This note concerns a dinitrogenase iron-molybdenum cofactor biosynthesis domain-containing protein from Planctomycetota.

Target sequence: MKVAISVWQNKISSVFDFADKLLLIDLENGIEKSRKEITLTEQSGPERAARLRRLGVHVLICGAISRALAEMLTSSGIQVLSFLAGSTEQILAAYKTGNLSLPQYALPNVWVGAPRGFRRRRARRGRRR

Starting binder sequence: NHVSEAELQRIYDQYKPRFAAAMRAGDNPRIGALLVEIFPQVSDEQQIDKVDMFVDLRDELRQ

A model of the two together, with the target as the first chain:
């Protein structure tokens, strides 16, 4: 499984639409097999979505993200875990243990409801919560 | 947390020149930091609206 984390100076970058770097991590059964940092040169949402698809990304972990870019990614089958903040390694460890929904990983003053947007695709959920 | 439309416009007017300058400089980390300064001043839905708005501004300036 390939996980992409938008990063800047060892932390999750604040807004994915304006991120310059991705950390790509190959995980197998929760074990990191390899990692590589790449530079995102694509500046538009559609170009970024196409790049992540070509990279074979299954999960994106990032800060804030525009609605259009998030939809393009989720429509491509990429899970988007967004509105997160913290050190790259703390976030990765929390991802591996299923703890990213904890408030300490949310962007400052963002209500924790954003992490609950961890859906893989639009479901046939007609129910409101 | 949901602020009025007048307050939203005031926040936008305050930040727009700084966004434009950072965009002209190609300073993506600065653009992100400016958006995060806005986040506690608005509701969660409004935070996403502001991200959308400044992405649109960037795309217009690239023309």
């Amino acid at each position: 499984m390939k996980v992409a984390i938008s990063v800047w100076q060892n932390k999750i970058s604040s807004v994915f639409d304006f991120a310059d770097k991705l950390l790509l991590i190959d995980l197998e059964n929760g074990i990191e097999k390899s990692r590589k940092e790449i530079t995102l040169t694509e500046q538009s949402g559609p170009e970024r979505a196409a790049r992540l698809r070509r990279l074979g990304v299954h999960v994106l972990i990032c800060g804030a993200i525009s609605r259009a870019l998030a939809e393009m990614l989720t429509s491509s089958g990429i899970q988007v875990l967004s509105f997160l903040a913290g050190s790259t390694e703390q976030i990765l460890a929390a991802y591996k243990t299923g703890n990213l929904s904890l408030p300490q990983y949310a962007l400052p003053n963002v209500w924790v409801g954003a992490p609950r947007g961890f859906r893989r695709r639009r479901a046939r959920r007609g129910r409101r919560r | 947390n949901h602020v009025s439309e007048a307050e939203l416009q005031r926040i936008y007017d305050q930040y727009k020149p700084r966004f434009a300058a950072a965009m002209r400089a190609g300073d993506n980390p600065r653009i992100g930091a400016l958006l995060v300064e806005i986040f506690p001043q608005v509701s969660d839905e409004q935070q996403i609206d502001k991200v959308d708005m400044f992405v649109d501004l960037r795309d217009e300036l690239r023309q």

Every structure and every binding outcome described here is a computed estimate of interface quality, and no experiment stands behind any of them.

The first round takes the starting binder as the incumbent and makes two substitutions, F39M and D52E. F39, on the binder's helix 2, packs against A64 and L107 of the target. D52, on helix 3, forms a salt bridge with the target's R67 and also hydrogen-bonds to that residue's backbone. Swap in both and the binder ends up a weaker one, by prediction, so the incumbent stays. The model settles on no reliable placement for either new side chain. Glutamate keeps the negative charge but is longer than aspartate, and methionine lacks the aromatic ring; either change could be responsible, and the pair cannot be separated.

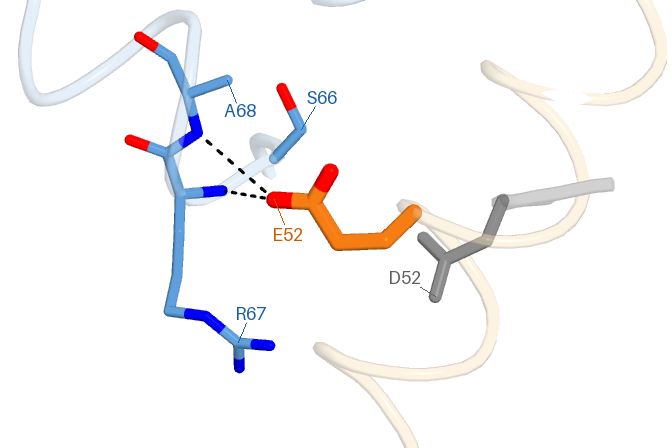
Close-up of D52E with target residues S66, R67 and A68; the old side chain is gray, the new one orange and the target's residues blue. Here and below, any dashes link polar atoms that lie close in one sampled model; some don't hold up in repeat predictions, and the text doesn't count them.

The second round makes one substitution, I31V, on helix 2. I31 packs on F18, an aromatic residue in one of the target's loops. Against the target, the I31V form is predicted to perform on a par with the incumbent, which is retained. V31 still packs on F18, and the binder's M23 now reaches the same ring. Valine is a slightly smaller aliphatic residue, which probably explains why so little changes.

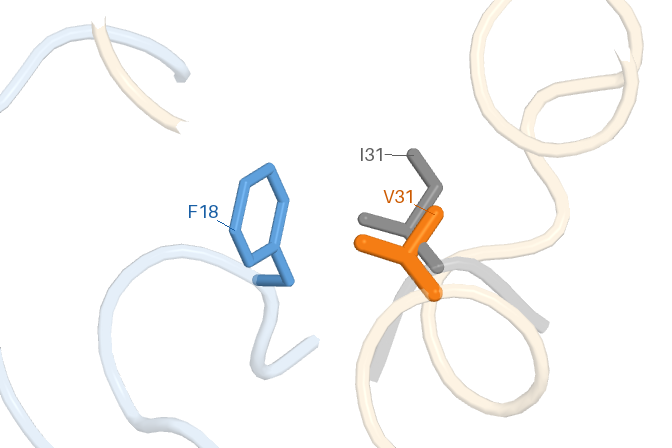
Close-up of I31V beside the target's F18.

The third round pairs I31K with V51A. I31 makes the same contact with F18, while V51, on helix 3, packs on the target's loop residue S66. With both substitutions in place, the binder is predicted to underperform the incumbent by a wide margin, and neither is kept. Neither new residue is placed with confidence. Lysine brings a positive charge to a spot where a greasy side chain met an aromatic ring, and alanine offers less surface than valine. Both may contribute, but the round does not show which matters more.

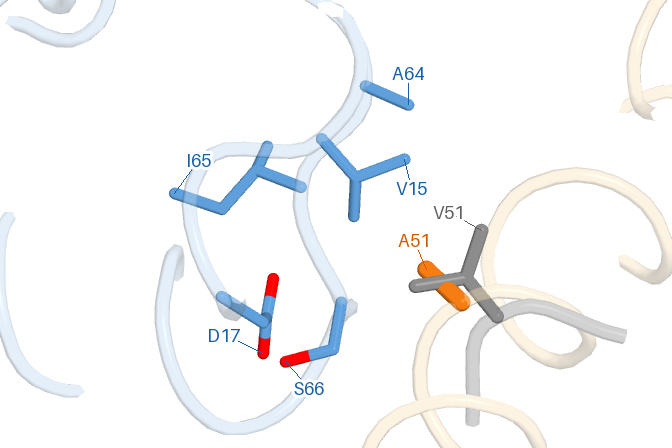
Close-up of V51A with target residues V15, D17, A64, I65 and S66.

The fourth round joins V51I to D52F, two neighbors on helix 3. V51 packs on S66, and D52 holds R67 through its salt bridge and backbone hydrogen bond. Swap in the two and the binder ends up far weaker in the computed ranking, leaving the incumbent unchanged. The predicted pose is too uncertain to assign contacts to I51 or F52. Phenylalanine cannot form a salt bridge with R67, which is a likely part of the loss, though the added bulk of isoleucine next door may also count.

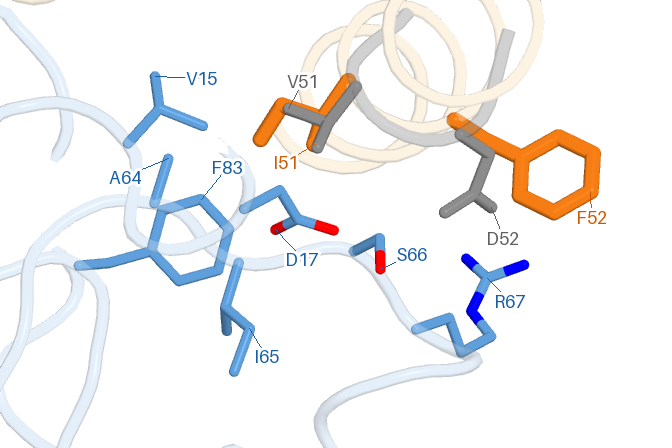
Close-up of V51I and D52F with target residues V15, D17, A64, I65, S66, R67 and F83.

The fifth round changes E45L and Q47N, near the start of helix 3. Both old residues sit at the edge of the contact: E45 has only a slight touch on R67, and Q47 grazes F83, N109 and V110. Against the target, the doubly substituted form is predicted to perform worse than the incumbent, which carries on. The model gives no dependable position for L45 or N47. Leucine gives up a negative charge close to an arginine, and asparagine is shorter than glutamine, so either could cost something; the round cannot apportion the blame.

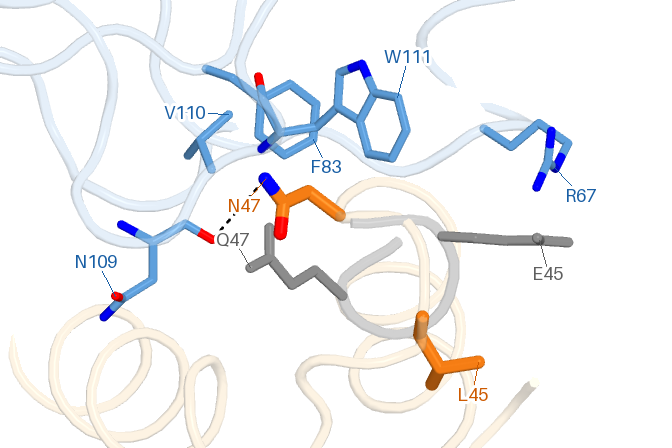
Close-up of Q47N and E45L with target residues R67, F83, N109, V110 and W111.

The sixth round tests V51F alone. V51 is the helix 3 valine that packs on S66. With V51F in place, the binder is expected to underperform the incumbent, and the valine is kept. No trustworthy contacts can be read for F51. Since this is a single substitution, the loss belongs to it, and the likeliest reason is size: a phenyl ring is much bulkier than valine's side chain.

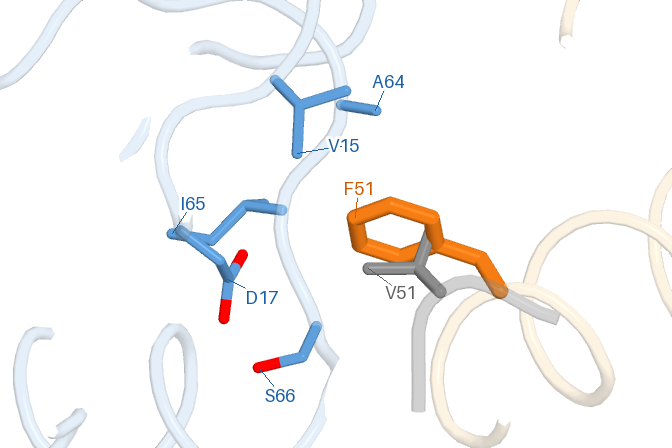
Close-up of V51F with target residues V15, D17, A64, I65 and S66.

The seventh round combines P40T, at the end of helix 2, with D44L, at the start of helix 3. P40 lightly brushes N109, and D44 hydrogen-bonds to the backbone of W111. Swap in both and the binder ends up binding much like the incumbent, as far as the model can tell, so neither is carried forward. The contacts do rearrange. T40 makes a hydrogen bond to N109 through its own backbone, L44 packs on F83 and V110, G32 gains a backbone hydrogen bond to S14, and F39 and V51 both reach V15. The new nonpolar contact at position 44 may simply offset the lost hydrogen bond.

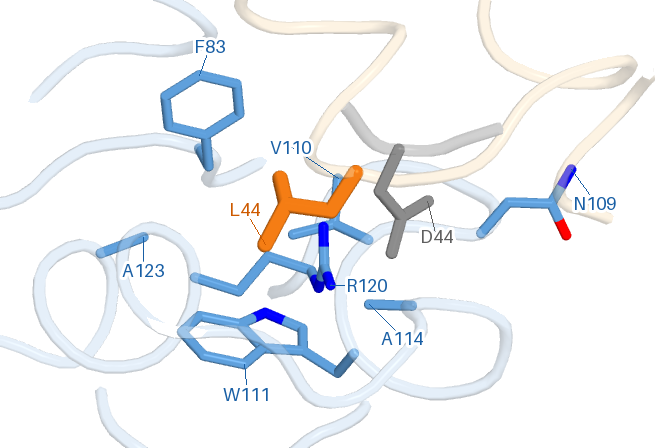
Close-up of D44L with target residues F83, N109, V110, W111, A114, R120 and A123.

The eighth round makes the substitution R58T, toward the end of helix 3. R58 hydrogen-bonds to the backbone of D17 and Q43 and packs on F18, linking separate parts of the target surface. Against the target, the R58T form is predicted to perform worse than the incumbent, and the arginine remains. T58 has no confidently modelled contacts. Threonine is short and uncharged, so it probably cannot replace an arginine that does several jobs at once.

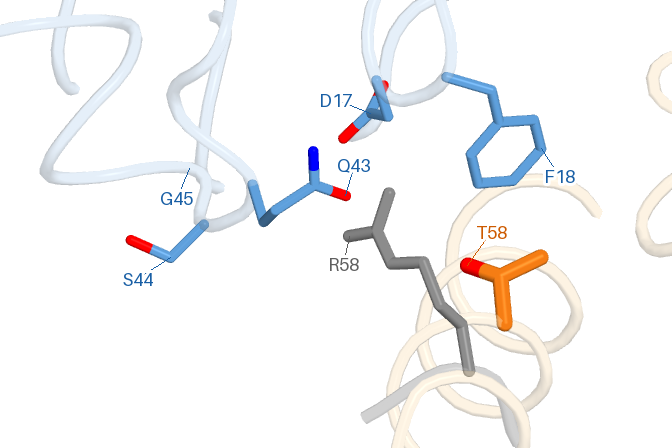
Close-up of R58T with target residues D17, F18, Q43, S44 and G45.

The ninth round returns to I31V and adds R62H, near the end of helix 3. I31 packs on F18, and R62 makes marginal contact with Q43, S44 and E47. With both in place, the binder is predicted to match the incumbent, which is not replaced. V31 stays on F18, M23 again packs there too, and H62 has no lasting contact with the target. R62 contributed little to begin with in this model, which may be why its replacement goes almost unnoticed.

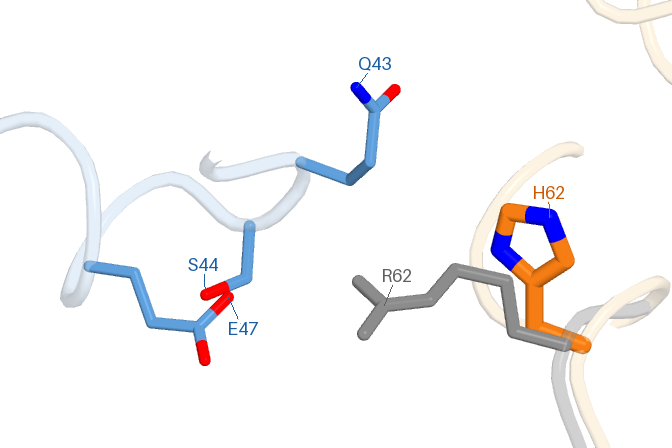
Close-up of R62H with target residues Q43, S44 and E47.

The tenth round makes two substitutions on helix 2, N28L and I31F. N28 packs on F18 and hydrogen-bonds to D20 and Q43; I31, one turn along, packs on F18. Swap in the pair and the binder ends up weaker than the incumbent, again by prediction, and the pair is dropped. Neither L28 nor F31 is confidently placed. Leucine has no polar group with which to hydrogen-bond to D20 or Q43, a plausible source of the loss, but the larger ring at position 31 cannot be ruled out.

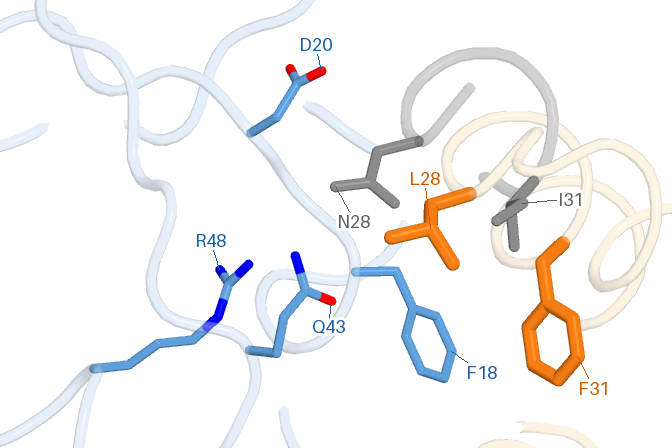
Close-up of N28L and I31F with target residues F18, D20, Q43 and R48.

The eleventh round substitutes G32Q in the middle of helix 2. G32 has no side chain and comes only just within reach of S14 and V15. Against the target, the G32Q form is predicted to perform far better than the incumbent and takes its place. Q32 hydrogen-bonds to S13 and to the backbone of S14, V15 and F18, and it packs on V15 and F18. M23 now packs on F18, while F39 and V51 reach V15. The likely reason is that a long, neutral, polar side chain supplies hydrogen bonds that glycine cannot.

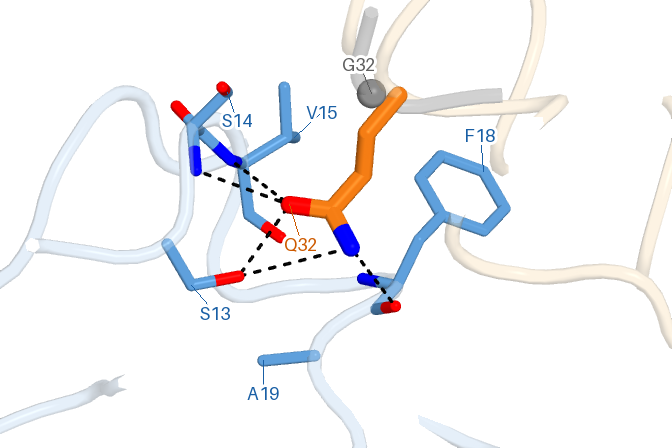
Close-up of G32Q with target residues S13, S14, V15, F18 and A19.

The twelfth round, built on the Q32 incumbent, tries N28Y. N28 packs on F18 and D20 and hydrogen-bonds to D20 and Q43. With N28Y in place, the binder is predicted to fall far short of the incumbent, and N28 is kept. The tyrosine's position is too uncertain to read. It does have a polar hydroxyl, but its side chain is much larger than asparagine's and lacks the amide, so it probably cannot take over the same contacts.

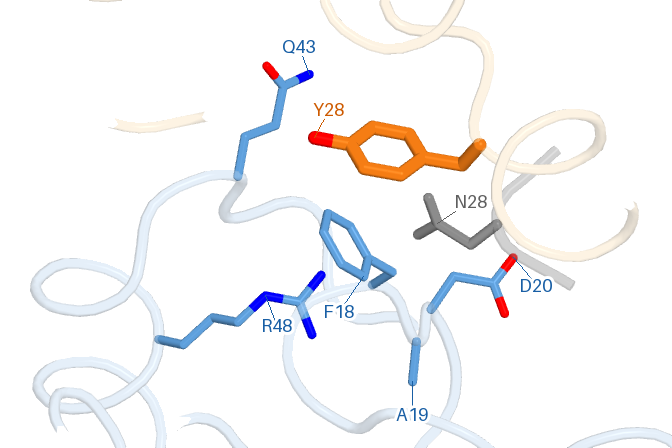
Close-up of N28Y with target residues F18, A19, D20, Q43 and R48.

The thirteenth round tests V51A by itself. In the present incumbent, V51 packs on both V15 and S66. Swap in V51A and the binder ends up a weaker binder in the model's estimate, so the valine stays. A51 has only faint contact with V15, I65 and S66, and the whole pose shifts. F19 moves onto F18, Q32 onto W8 and Q41 onto A85, while N28 loses its packing on F18 and its hydrogen bond to Q43, and I31 loses F18. Alanine's small side chain probably leaves too little to pack here.

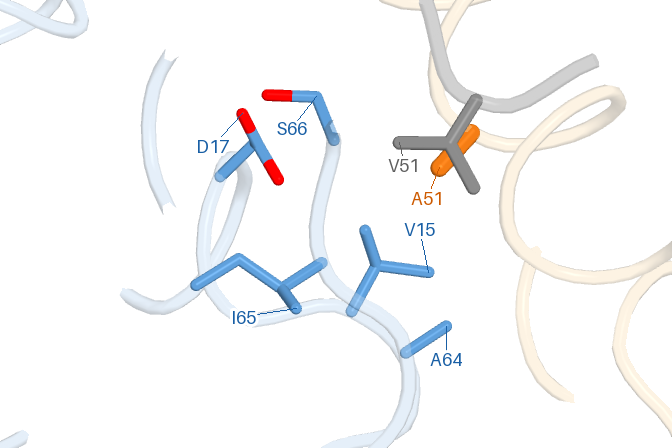
Close-up of V51A with target residues V15, D17, A64, I65 and S66.

The fourteenth round substitutes L35V on helix 2. L35 packs on V15 and F18. Against the target, the L35V form is predicted to perform worse than the incumbent, which continues. V35 holds on to V15 but no longer packs on F18. F39 and V51 also lose V15, and N28 exchanges its hydrogen bond to Q43 for one to the backbone of F18. Valine is shorter than leucine, which probably accounts for the missing contact with F18.

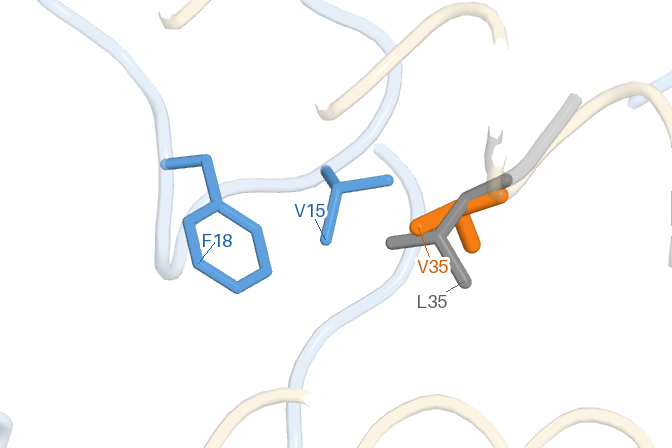
Close-up of L35V with target residues V15 and F18.

The fifteenth round makes the substitution D44Y at the start of helix 3. In this incumbent, unlike the starting binder, D44 has no steady contact with the target. With D44Y in place, the binder is predicted to match the incumbent, and the substitution is not adopted. Y44 packs on F83 and V110, N1 packs on N109, V42 hydrogen-bonds to N109 through its backbone, and N28 hydrogen-bonds to the backbone of F18. The contacts do not explain why these additions bring no predicted gain.

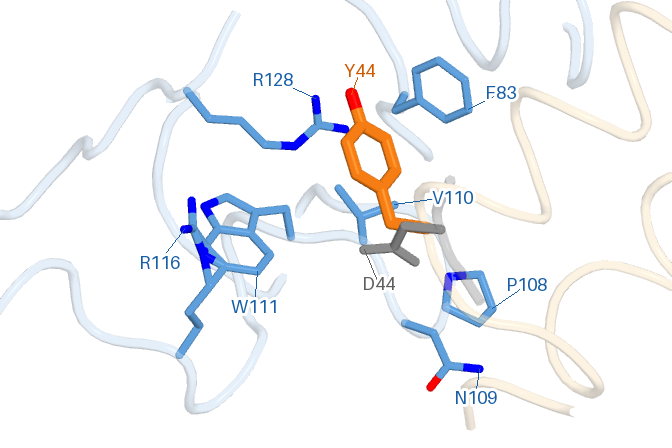
Close-up of D44Y with target residues F83, P108, N109, V110, W111, R116 and R128.

The sixteenth round tries D56Y, farther along helix 3. D56 has no steady contact with the target. Swap in D56Y and the binder ends up weaker, according to the prediction, and D56 is retained. Y56 makes no steady contact either, so the contacts leave the drop unexplained. One possibility is charge: the target's tail is rich in arginine, and the substitution removes a negative charge from the binder.

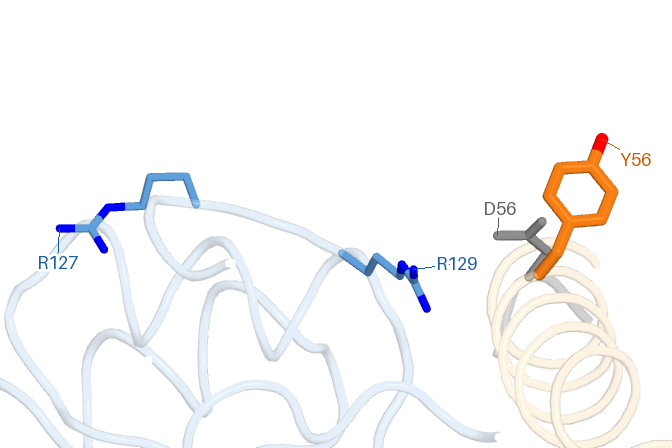
Close-up of D56Y with target residues R127 and R129.

The seventeenth round pairs D44A with K50M, both on helix 3. Neither D44 nor K50 has a steady contact with the target in the incumbent. Against the target, the form with both is predicted to perform far better than the incumbent, and both substitutions are carried forward. A44 only skims V110, and M50 has no lasting contact. Each substitution removes a charged side chain, but the contacts do not account for so large a gain, and the two cannot be credited separately.

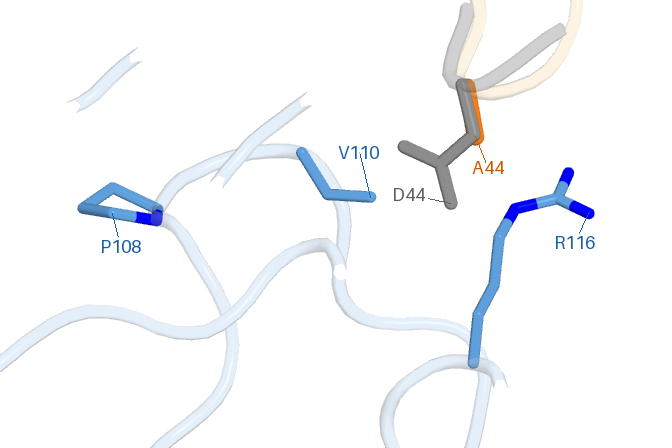
Close-up of D44A with target residues P108, V110 and R116.

The eighteenth round substitutes Q32R on helix 2. Q32 hydrogen-bonds to S13 and to the backbone of S14, V15 and F18, and packs on V15 and F18. With Q32R in place, the binder is predicted to underperform the incumbent badly, and Q32 stays. R32 packs on W8 and S14 instead, with none of the earlier hydrogen bonds, while A44 moves onto W111. Arginine is polar too, but it is larger and positively charged, and it probably cannot settle where the neutral glutamine did.

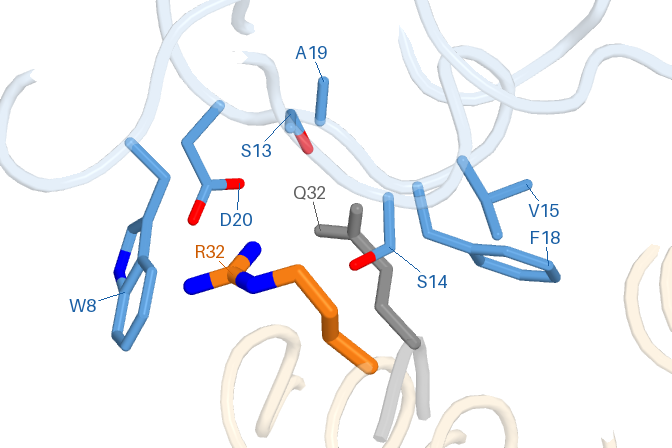
Close-up of Q32R with target residues W8, S13, S14, V15, F18, A19 and D20.

The nineteenth round makes the substitution F19A on helix 1. F19 has no steady contact with the target. Swap in F19A and the binder ends up a stronger binder, in prediction, and becomes the incumbent. A19 does not touch the target steadily either, but F54, on helix 3, now packs on F18. Removing a bulky ring may give nearby side chains room to adjust, though that link is only an inference.

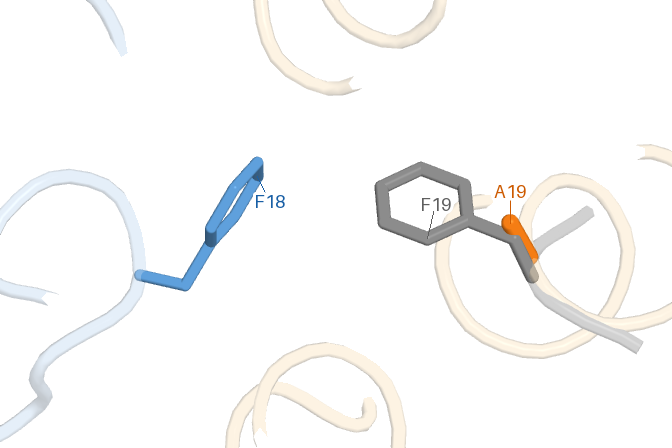
Close-up of F19A with the target's F18.

No further round follows, so this incumbent is the best design overall. It carries F19A, G32Q, D44A and K50M, and it is predicted to bind far better than the starting binder, with a confidently modelled interface.

Final binder sequence: NHVSEAELQRIYDQYKPRAAAAMRAGDNPRIQALLVEIFPQVSAEQQIDMVDMFVDLRDELRQ

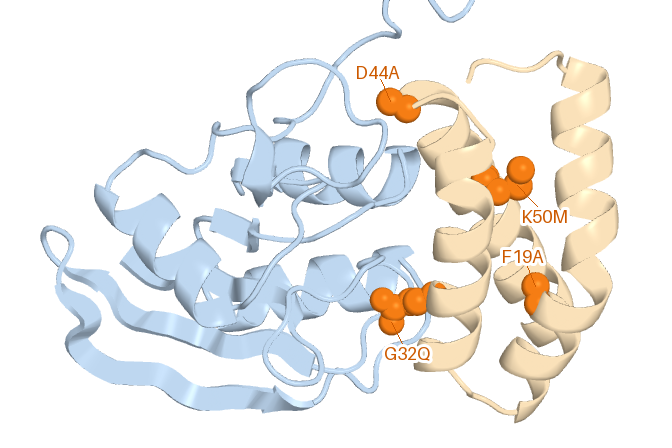
The whole final complex, with the target pale blue, the binder pale orange and the side chains that differ from the start shown as orange spheres.

Taken together, the predictions favor a binder that surrounds the target's F18 and the neighboring loop with closely fitted side chains. Position 32 of the binder calls for a long, neutral, polar residue: glutamine ranks far above both glycine and arginine. Position 28 favors asparagine, which packs on F18 and hydrogen-bonds to D20; tyrosine alone is much worse, and leucine fails only in company with I31F. Position 31 accepts isoleucine or valine about equally, while lysine and phenylalanine there appear only in losing pairs. Position 35 prefers leucine to valine.

On helix 3, position 51 suits valine, since alanine and phenylalanine each lose when tested alone; isoleucine was tried only alongside D52F. Position 58 wants arginine rather than threonine. Near the target's R67 the model relies on acidic residues, D49 and D52, although D49 was never varied and D52 was changed only together with other residues. Position 44 is more tolerant, and the large gain seen with alanine there is shared with K50M. Residues out of contact can still matter, as D56Y and F19A show. What the predictions advise against is trimming or enlarging the side chains that already fit around F18, V15 and S66, or giving up the hydrogen bonds made by N28, Q32 and R58.